Scientist: How does a binder grip an exposed, largely greasy helix face that has charged side chains along its rim? The target is a copG family ribbon-helix-helix protein from Hyphomicrobiales, possibly just one domain, and the design is a helical minibinder.

Target: MSPKKSCWATSEKLASEASGAVHKVVVTLTDEQLAAAEGWRSARGIPERSEALGELIRLGLLSEISRVYRLA

Starting binder: MSLRRFWRRMSRRDRRYLKHLFRVLFDFFEDVARAERRGERLSREDRERVRELKEILRDVHEIIREDPEDFDEEMARRADRLARRFV

A model of the two together, with the target as the first chain:
């Protein structure tokens, strides 16, 4: 009798590798952070709050690598 | 001081953090490449960001070439591909 759970593990691993894993986290924002992020989202026509926050994080990380480079 | 010299002095923890930033950098350039293949215009901000980050991409590529054991094959292949396109 084949173990049914080996199919699960294989499928989950392959899907993660193929799609580039995405993660969901809970963040706590101040009222002003949320308002600014919503304004930023709206100005760019981004339909989902989570997508906009992800983009803001990406931009922050690109700024961080530029800052590290300058300090080098 | 070049990023390469800075890299050589870094702790293992700091290198691990910086490798994540390298991946974010690669994601950015891969998005640019994808947009260009679709014929999409980059925003002025994205064009400026490409100009600013090209030099960093070159230096990251050099770090990976000179320290291949600290990076996996995927990182090395992405760095080579992106450097050929943008540097």
């Amino acid at each position: 009798m084949s173990p049914k759970k080996s199919c699960w593990a294989t499928s989950e691993k392959l899907a993660s590798e193929a799609s580039g894993a995405v993660h969901k986290v809970v963040v706590t924002l101040t009222d002003e952070q949320l308002a600014a992020a919503e304004g930023w989202r709206s100005a760019r026509g981004i339909p989902e709050r989570s997508e906009a926050l992800g983009e803001l994080i990406r931009l922050g990380l690109l700024s961080e690598i530029s800052r590290v480079y300058r300090l080098a | 001081m070049s990023l390469r010299r800075f890299w050589r002095r870094m702790s293992r923890r700091d290198r691990r953090y910086l490798k994540h930033l390298f991946r974010v950098l690669f994601d950015f350039f891969e998005d640019v490449a994808r947009a260009e293949r679709r014929g999409e215009r980059l925003s002025r901000e994205d064009r400026e960001r490409v100009r600013e980050l090209k030099e960093i991409l070159r230096d990251v590529h050099e770090i990976i070439r000179e320290d291949p054991e600290d990076f996996d094959e995927e990182m090395a292949r992405r760095a080579d591909r992106l450097a050929r396109r943008f540097v």

Colleague: It has to cover the nonpolar surface without leaving charges buried and unpaired. All structures and binding outcomes here are computed predictions, not laboratory measurements. Each round is compared with the reference, the best design so far, initially the starting binder.

Scientist: Is L3M/V24L/L53W likely to make the binder stickier toward the target?

Colleague: No, likely far less sticky. In the reference, binder L3 rests on target Y69, V24 lies against L61 and L62, and L53 grazes L62 and S66. The variant has no reliable docked position. Larger side chains may crowd the helix face, but the changes can't be judged separately.

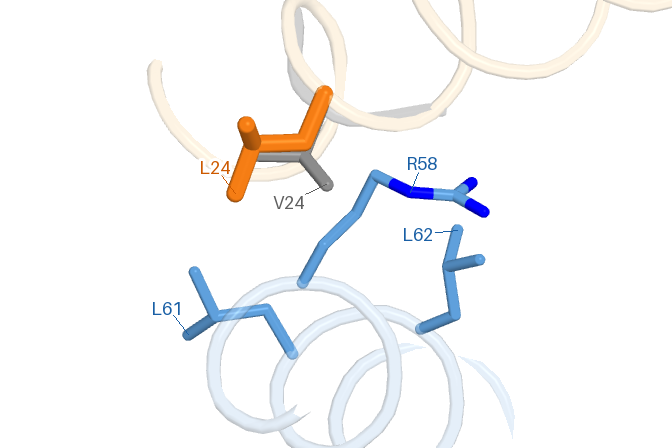
V24L near target R58, L61 and L62, overlaid on the earlier pose, with the old side chain gray, the new one orange and target residues blue. Here and below, any dashes link polar atoms that lie close in one sampled model; some don't hold up in repeat predictions, and the text doesn't count them.

Scientist: After M1W/L21W/V24L, does the binder bind more or less avidly?

Colleague: Much less avidly, the prediction suggests. Binder M1 covers target A72, and L21, on the second helix, sits against L61 and I65. No dependable complex emerges with the bulkier residues. V24L is common to both rounds, but either tryptophan could also be responsible.

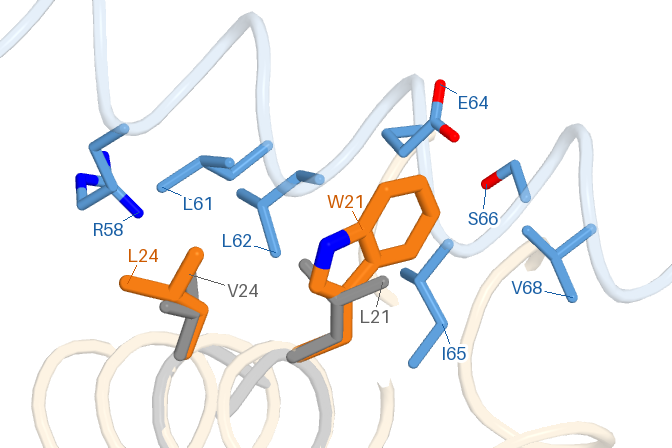
V24L and L21W overlaid on the earlier pose, near target residues including L61, L62 and I65.

Scientist: Could you tell me whether L21F/F22M/L25V makes it a weaker binder?

Colleague: Yes, it is predicted to be far weaker, and its placement becomes uncertain. All three original binder residues touch target I65, and L21 also meets L61. The replacements are still hydrophobic, so I infer that shape matters here as well as greasiness.

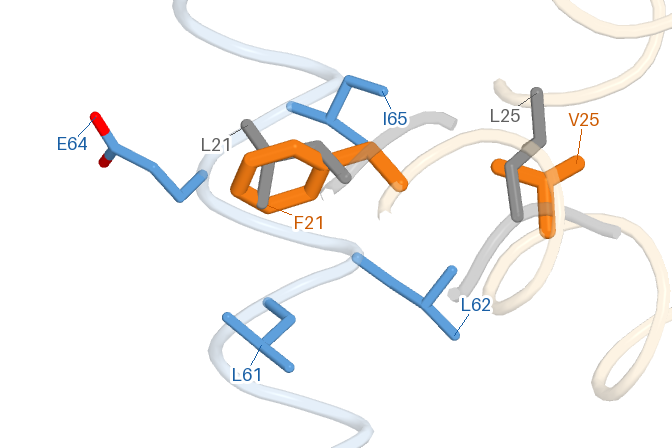
L21F and L25V with target L61, L62, E64 and I65.

Scientist: True or false: M1S/Y17T/E55P would boost affinity.

Colleague: False; predicted affinity falls sharply, with no convincing binding mode. Binder M1 lies on target A72, while Y17 and E55 only brush E64 and Y69. Position 55 is within the binder's third helix, where proline would remove a backbone hydrogen bond. That is a plausible cause, though it isn't isolated.

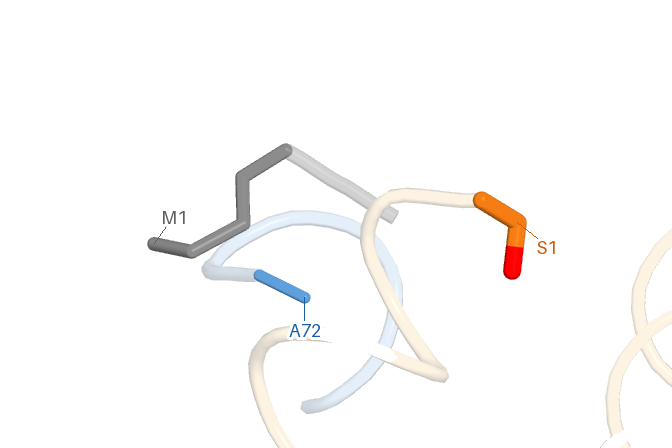
M1S overlaid on the earlier pose beside target A72.

Scientist: Choose one label for S2G: beneficial, detrimental, or neutral.

Colleague: Neutral, by prediction, so it isn't kept. Serine and glycine alike just skim target A72 from the binder's opening loop. Neighboring M1 loses its hold on A72 at no evident cost, suggesting that contact contributes little.

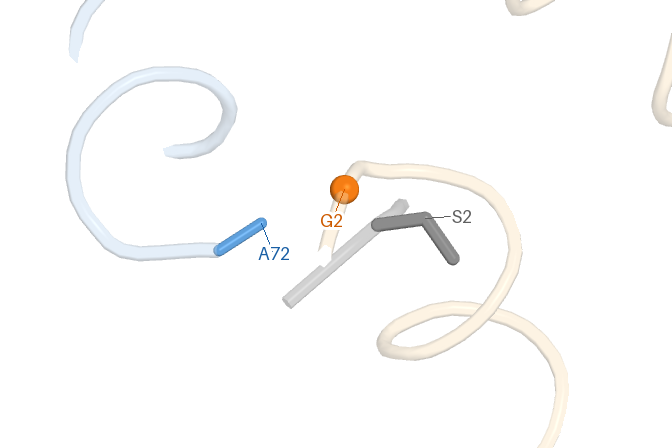
S2G beside target A72.

Scientist: Is Y17R/F28I/D59E likely to make it stickier?

Colleague: No, likely far less sticky, and the model can't settle on a complex. Binder Y17 is marginal at target E64, but F28 leans on L62, and D59 both lies against Y69 and hydrogen bonds to it. Losing the ring or lengthening the acid could each spoil the fit.

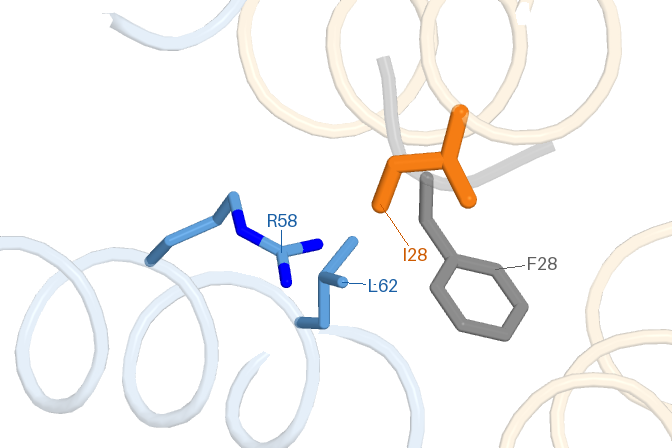
F28I with target R58 and L62.

Scientist: After F28Y, does it bind more or less avidly?

Colleague: More avidly in the prediction, and this becomes the reference. Tyrosine keeps phenylalanine's contact with target L62, the binder shifts, and its I56 gains contact with S66. A ring with a polar tip may suit the edge of a greasy patch, though no hydrogen bond from the hydroxyl appears.

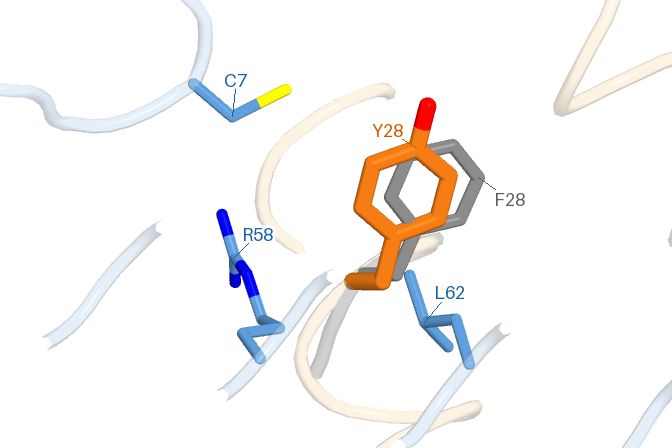
F28Y with target C7, R58 and L62, the old binder overlaid on the new pose.

Scientist: Does R41P make it a weaker binder?

Colleague: Yes, weaker as modelled, so the reference stays. Binder R41, in the loop between the second and third helices, lightly touches target M1 and P3. Proline makes no lasting contact, and the binder moves. Such faint contacts hardly explain the drop; the loop's shape may matter.

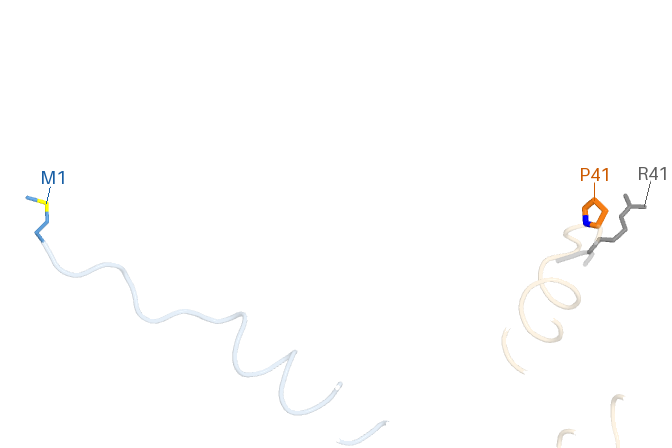
R41P with target M1.

Scientist: True or false: S2P/F6L/R41P would boost affinity.

Colleague: True, computed affinity goes up, and all three changes enter the reference. Binder position 2 goes from no stable contact to a proline resting on target A72. Position 6, on the first helix, trades V68 for A72, and P41 now grazes K5. Since R41P alone is unfavorable, the other two together apparently offset it or alter its effect, perhaps by fitting around the target's helix end.

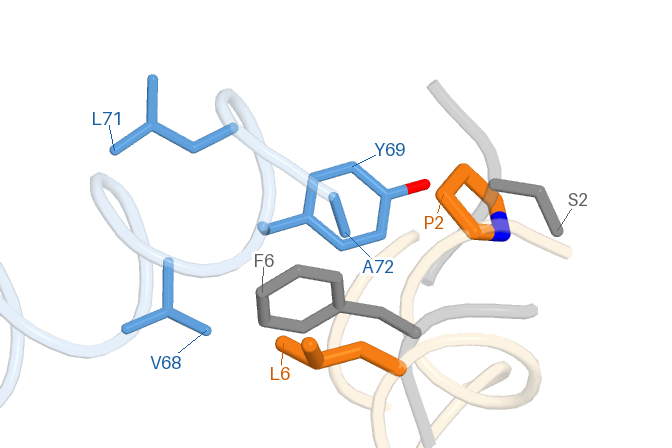
F6L and S2P with target V68, Y69, L71 and A72.

Scientist: Which label fits L21A/Y28K/R38L: beneficial, detrimental, or neutral?

Colleague: Strongly detrimental, by prediction, with no trustworthy docking. In this reference, binder L21 covers target L61 and I65, Y28 spans C7, R58 and L62, and R38 brushes T10. Alanine would leave a gap, and lysine would bring positive charge near R58. Either might do the damage.

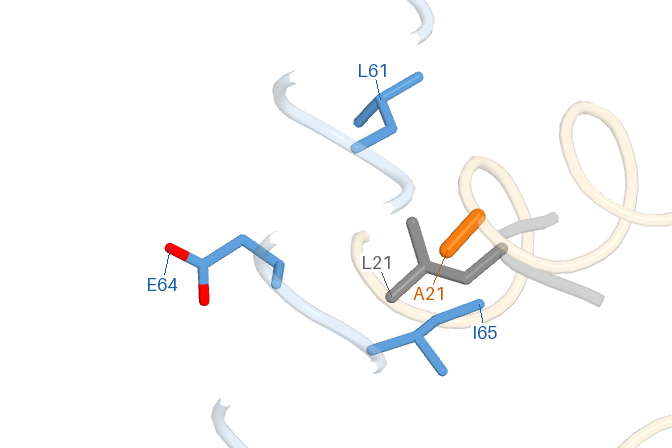
L21A with target L61, E64 and I65.

Scientist: Is F29M likely to make it stickier?

Colleague: No, likely unchanged, and the reference stands. Although binder position 29 adjoins Y28 on the second helix, neither phenylalanine nor methionine consistently reaches the target there.

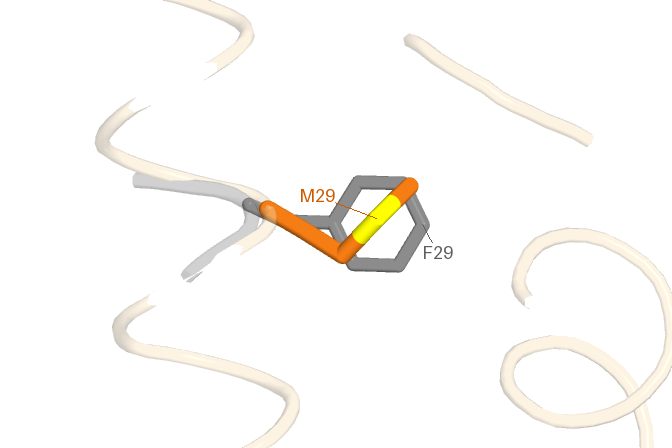
F29M, with no target residue close enough to be drawn.

Scientist: After L6K/L25K/E45R, does it bind more or less avidly?

Colleague: Far less avidly, the model indicates, and it finds no secure placement. Binder L6 sits on target A72, L25 skims L62 and I65, and E45 forms a salt bridge with R44. The lysines put charge against nonpolar surface, while arginine would turn an attraction into a repulsion. All three may contribute.

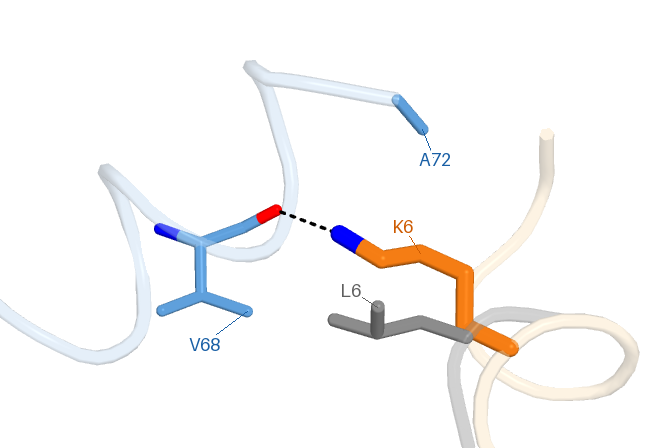
L6K with target V68 and A72.

Scientist: Might F22I/D27W/L53M make it a weaker binder?

Colleague: Not weaker, just about equivalent in the prediction, so none is kept from this round. Binder position 22 loosens against target I65, position 27 goes from brushing R58 to laying a tryptophan against it, and M53 meets L62 as leucine does. Gains and losses may cancel, or all may be small.

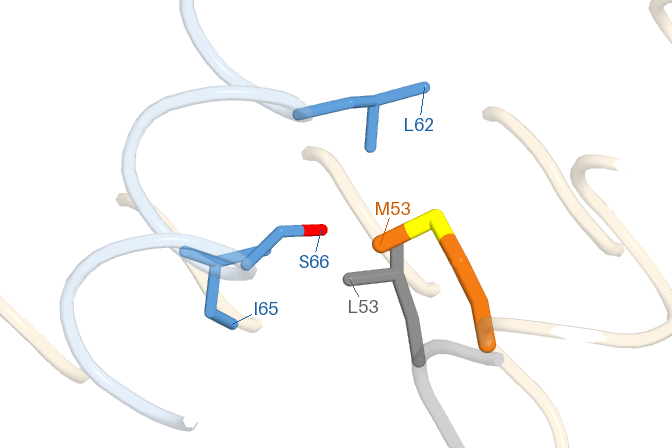
L53M with target L62, I65 and S66.

Scientist: True or false: W7F/F22I/L25M would boost affinity.

Colleague: True, predicted affinity rises, and this is the new reference. Binder position 7 has no persistent target contact either way, and I22 again eases off target I65. Where L25 only skims L62 and I65, M25 settles onto L62. Methionine's flexible reach is an appealing explanation, but it can't take sole credit.

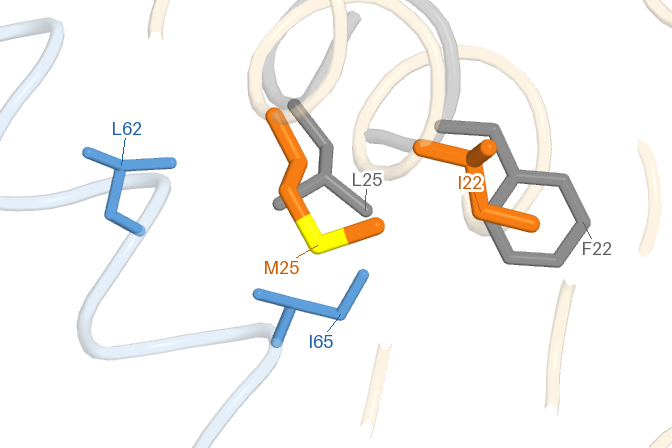
L25M and F22I with target L62 and I65.

Scientist: Is R38Q/E45L/E55M beneficial, detrimental, or neutral?

Colleague: Detrimental, as computed. Binder position 38 loses its light touch on target T10, L45 gives up the salt bridge with R44, and M55 stays against Y69 as glutamate does. The binder shifts, bringing its L21 onto target E64 and pairing its E52 with R70. Those gains apparently don't compensate, and I suspect the lost R44 pairing.

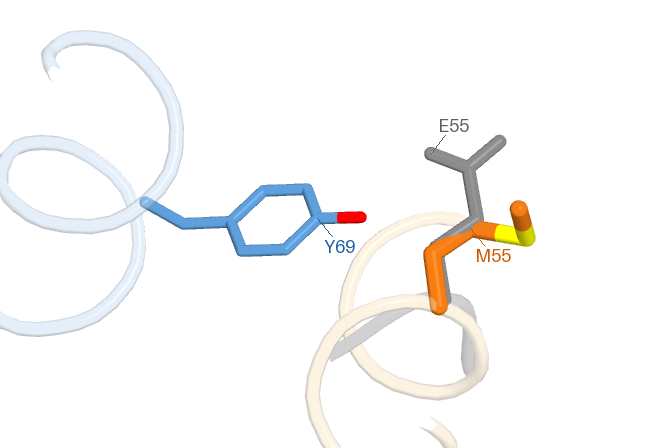
E55M with target Y69.

Scientist: Is D31Q likely to make it stickier?

Colleague: No, likely far less sticky, and this single change accounts for it. Binder D31, on the second helix, forms a salt bridge with target R58. Glutamine still hydrogen bonds to R58 and adds contact with W8, while binder L21 gains E64. However, binder V24 loses R58 and L53 loses L62. I infer that the charge pair also holds the surrounding packing in place.

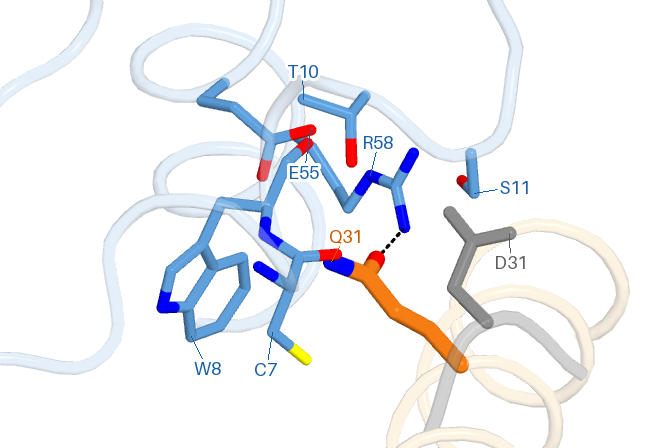
D31Q with target residues including C7, W8, T10 and R58.

Scientist: Which design comes out best overall?

Colleague: The one carrying S2P/F6L/W7F/F22I/L25M/F28Y/R41P. It is predicted to bind far better than the start, with a confidently modelled interface.

Final binder: MPLRRLFRRMSRRDRRYLKHLIRVMFDYFEDVARAERRGEPLSREDRERVRELKEILRDVHEIIREDPEDFDEEMARRADRLARRFV

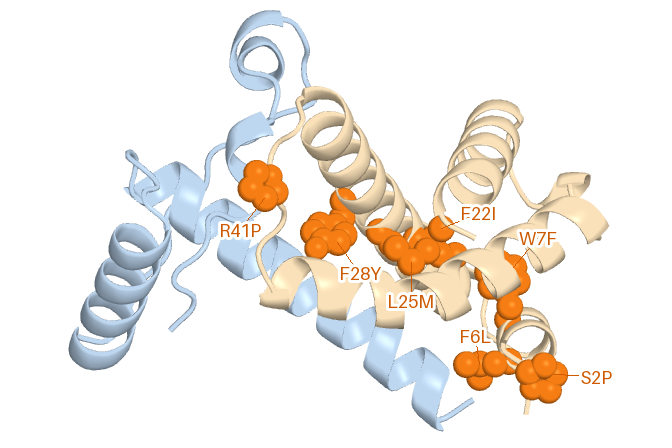
The final complex, with the target pale blue, the binder pale orange and side chains that differ from the start as orange spheres.

Scientist: So what does this target want from a binder?

Colleague: The predictions favor fitted hydrophobic side chains over target L61, L62 and I65, supplied by binder L21, V24, M25, L53 and I56. They favor tyrosine at binder position 28, reaching target C7, R58 and L62. Along the rim they favor acids, with binder D31 paired to target R58 and, less firmly established, E45 to R44.

At the target's helix end, binder L3, E55, I56 and D59 surround Y69, with D59 hydrogen bonding to it, and L6 covers A72. Near the target's other end, binder S43 and D46 hydrogen bond to the backbone of K5 and C7, though no round probes those two.

The clearest thing to avoid is neutralizing D31. Grouped changes also caution against bulky rings or gaps in the central packing, positive charge on nonpolar surface or facing the target's arginines, and proline within a helix. Loop proline at position 41 is favored only in company, so each change needs judging in the design that carries it.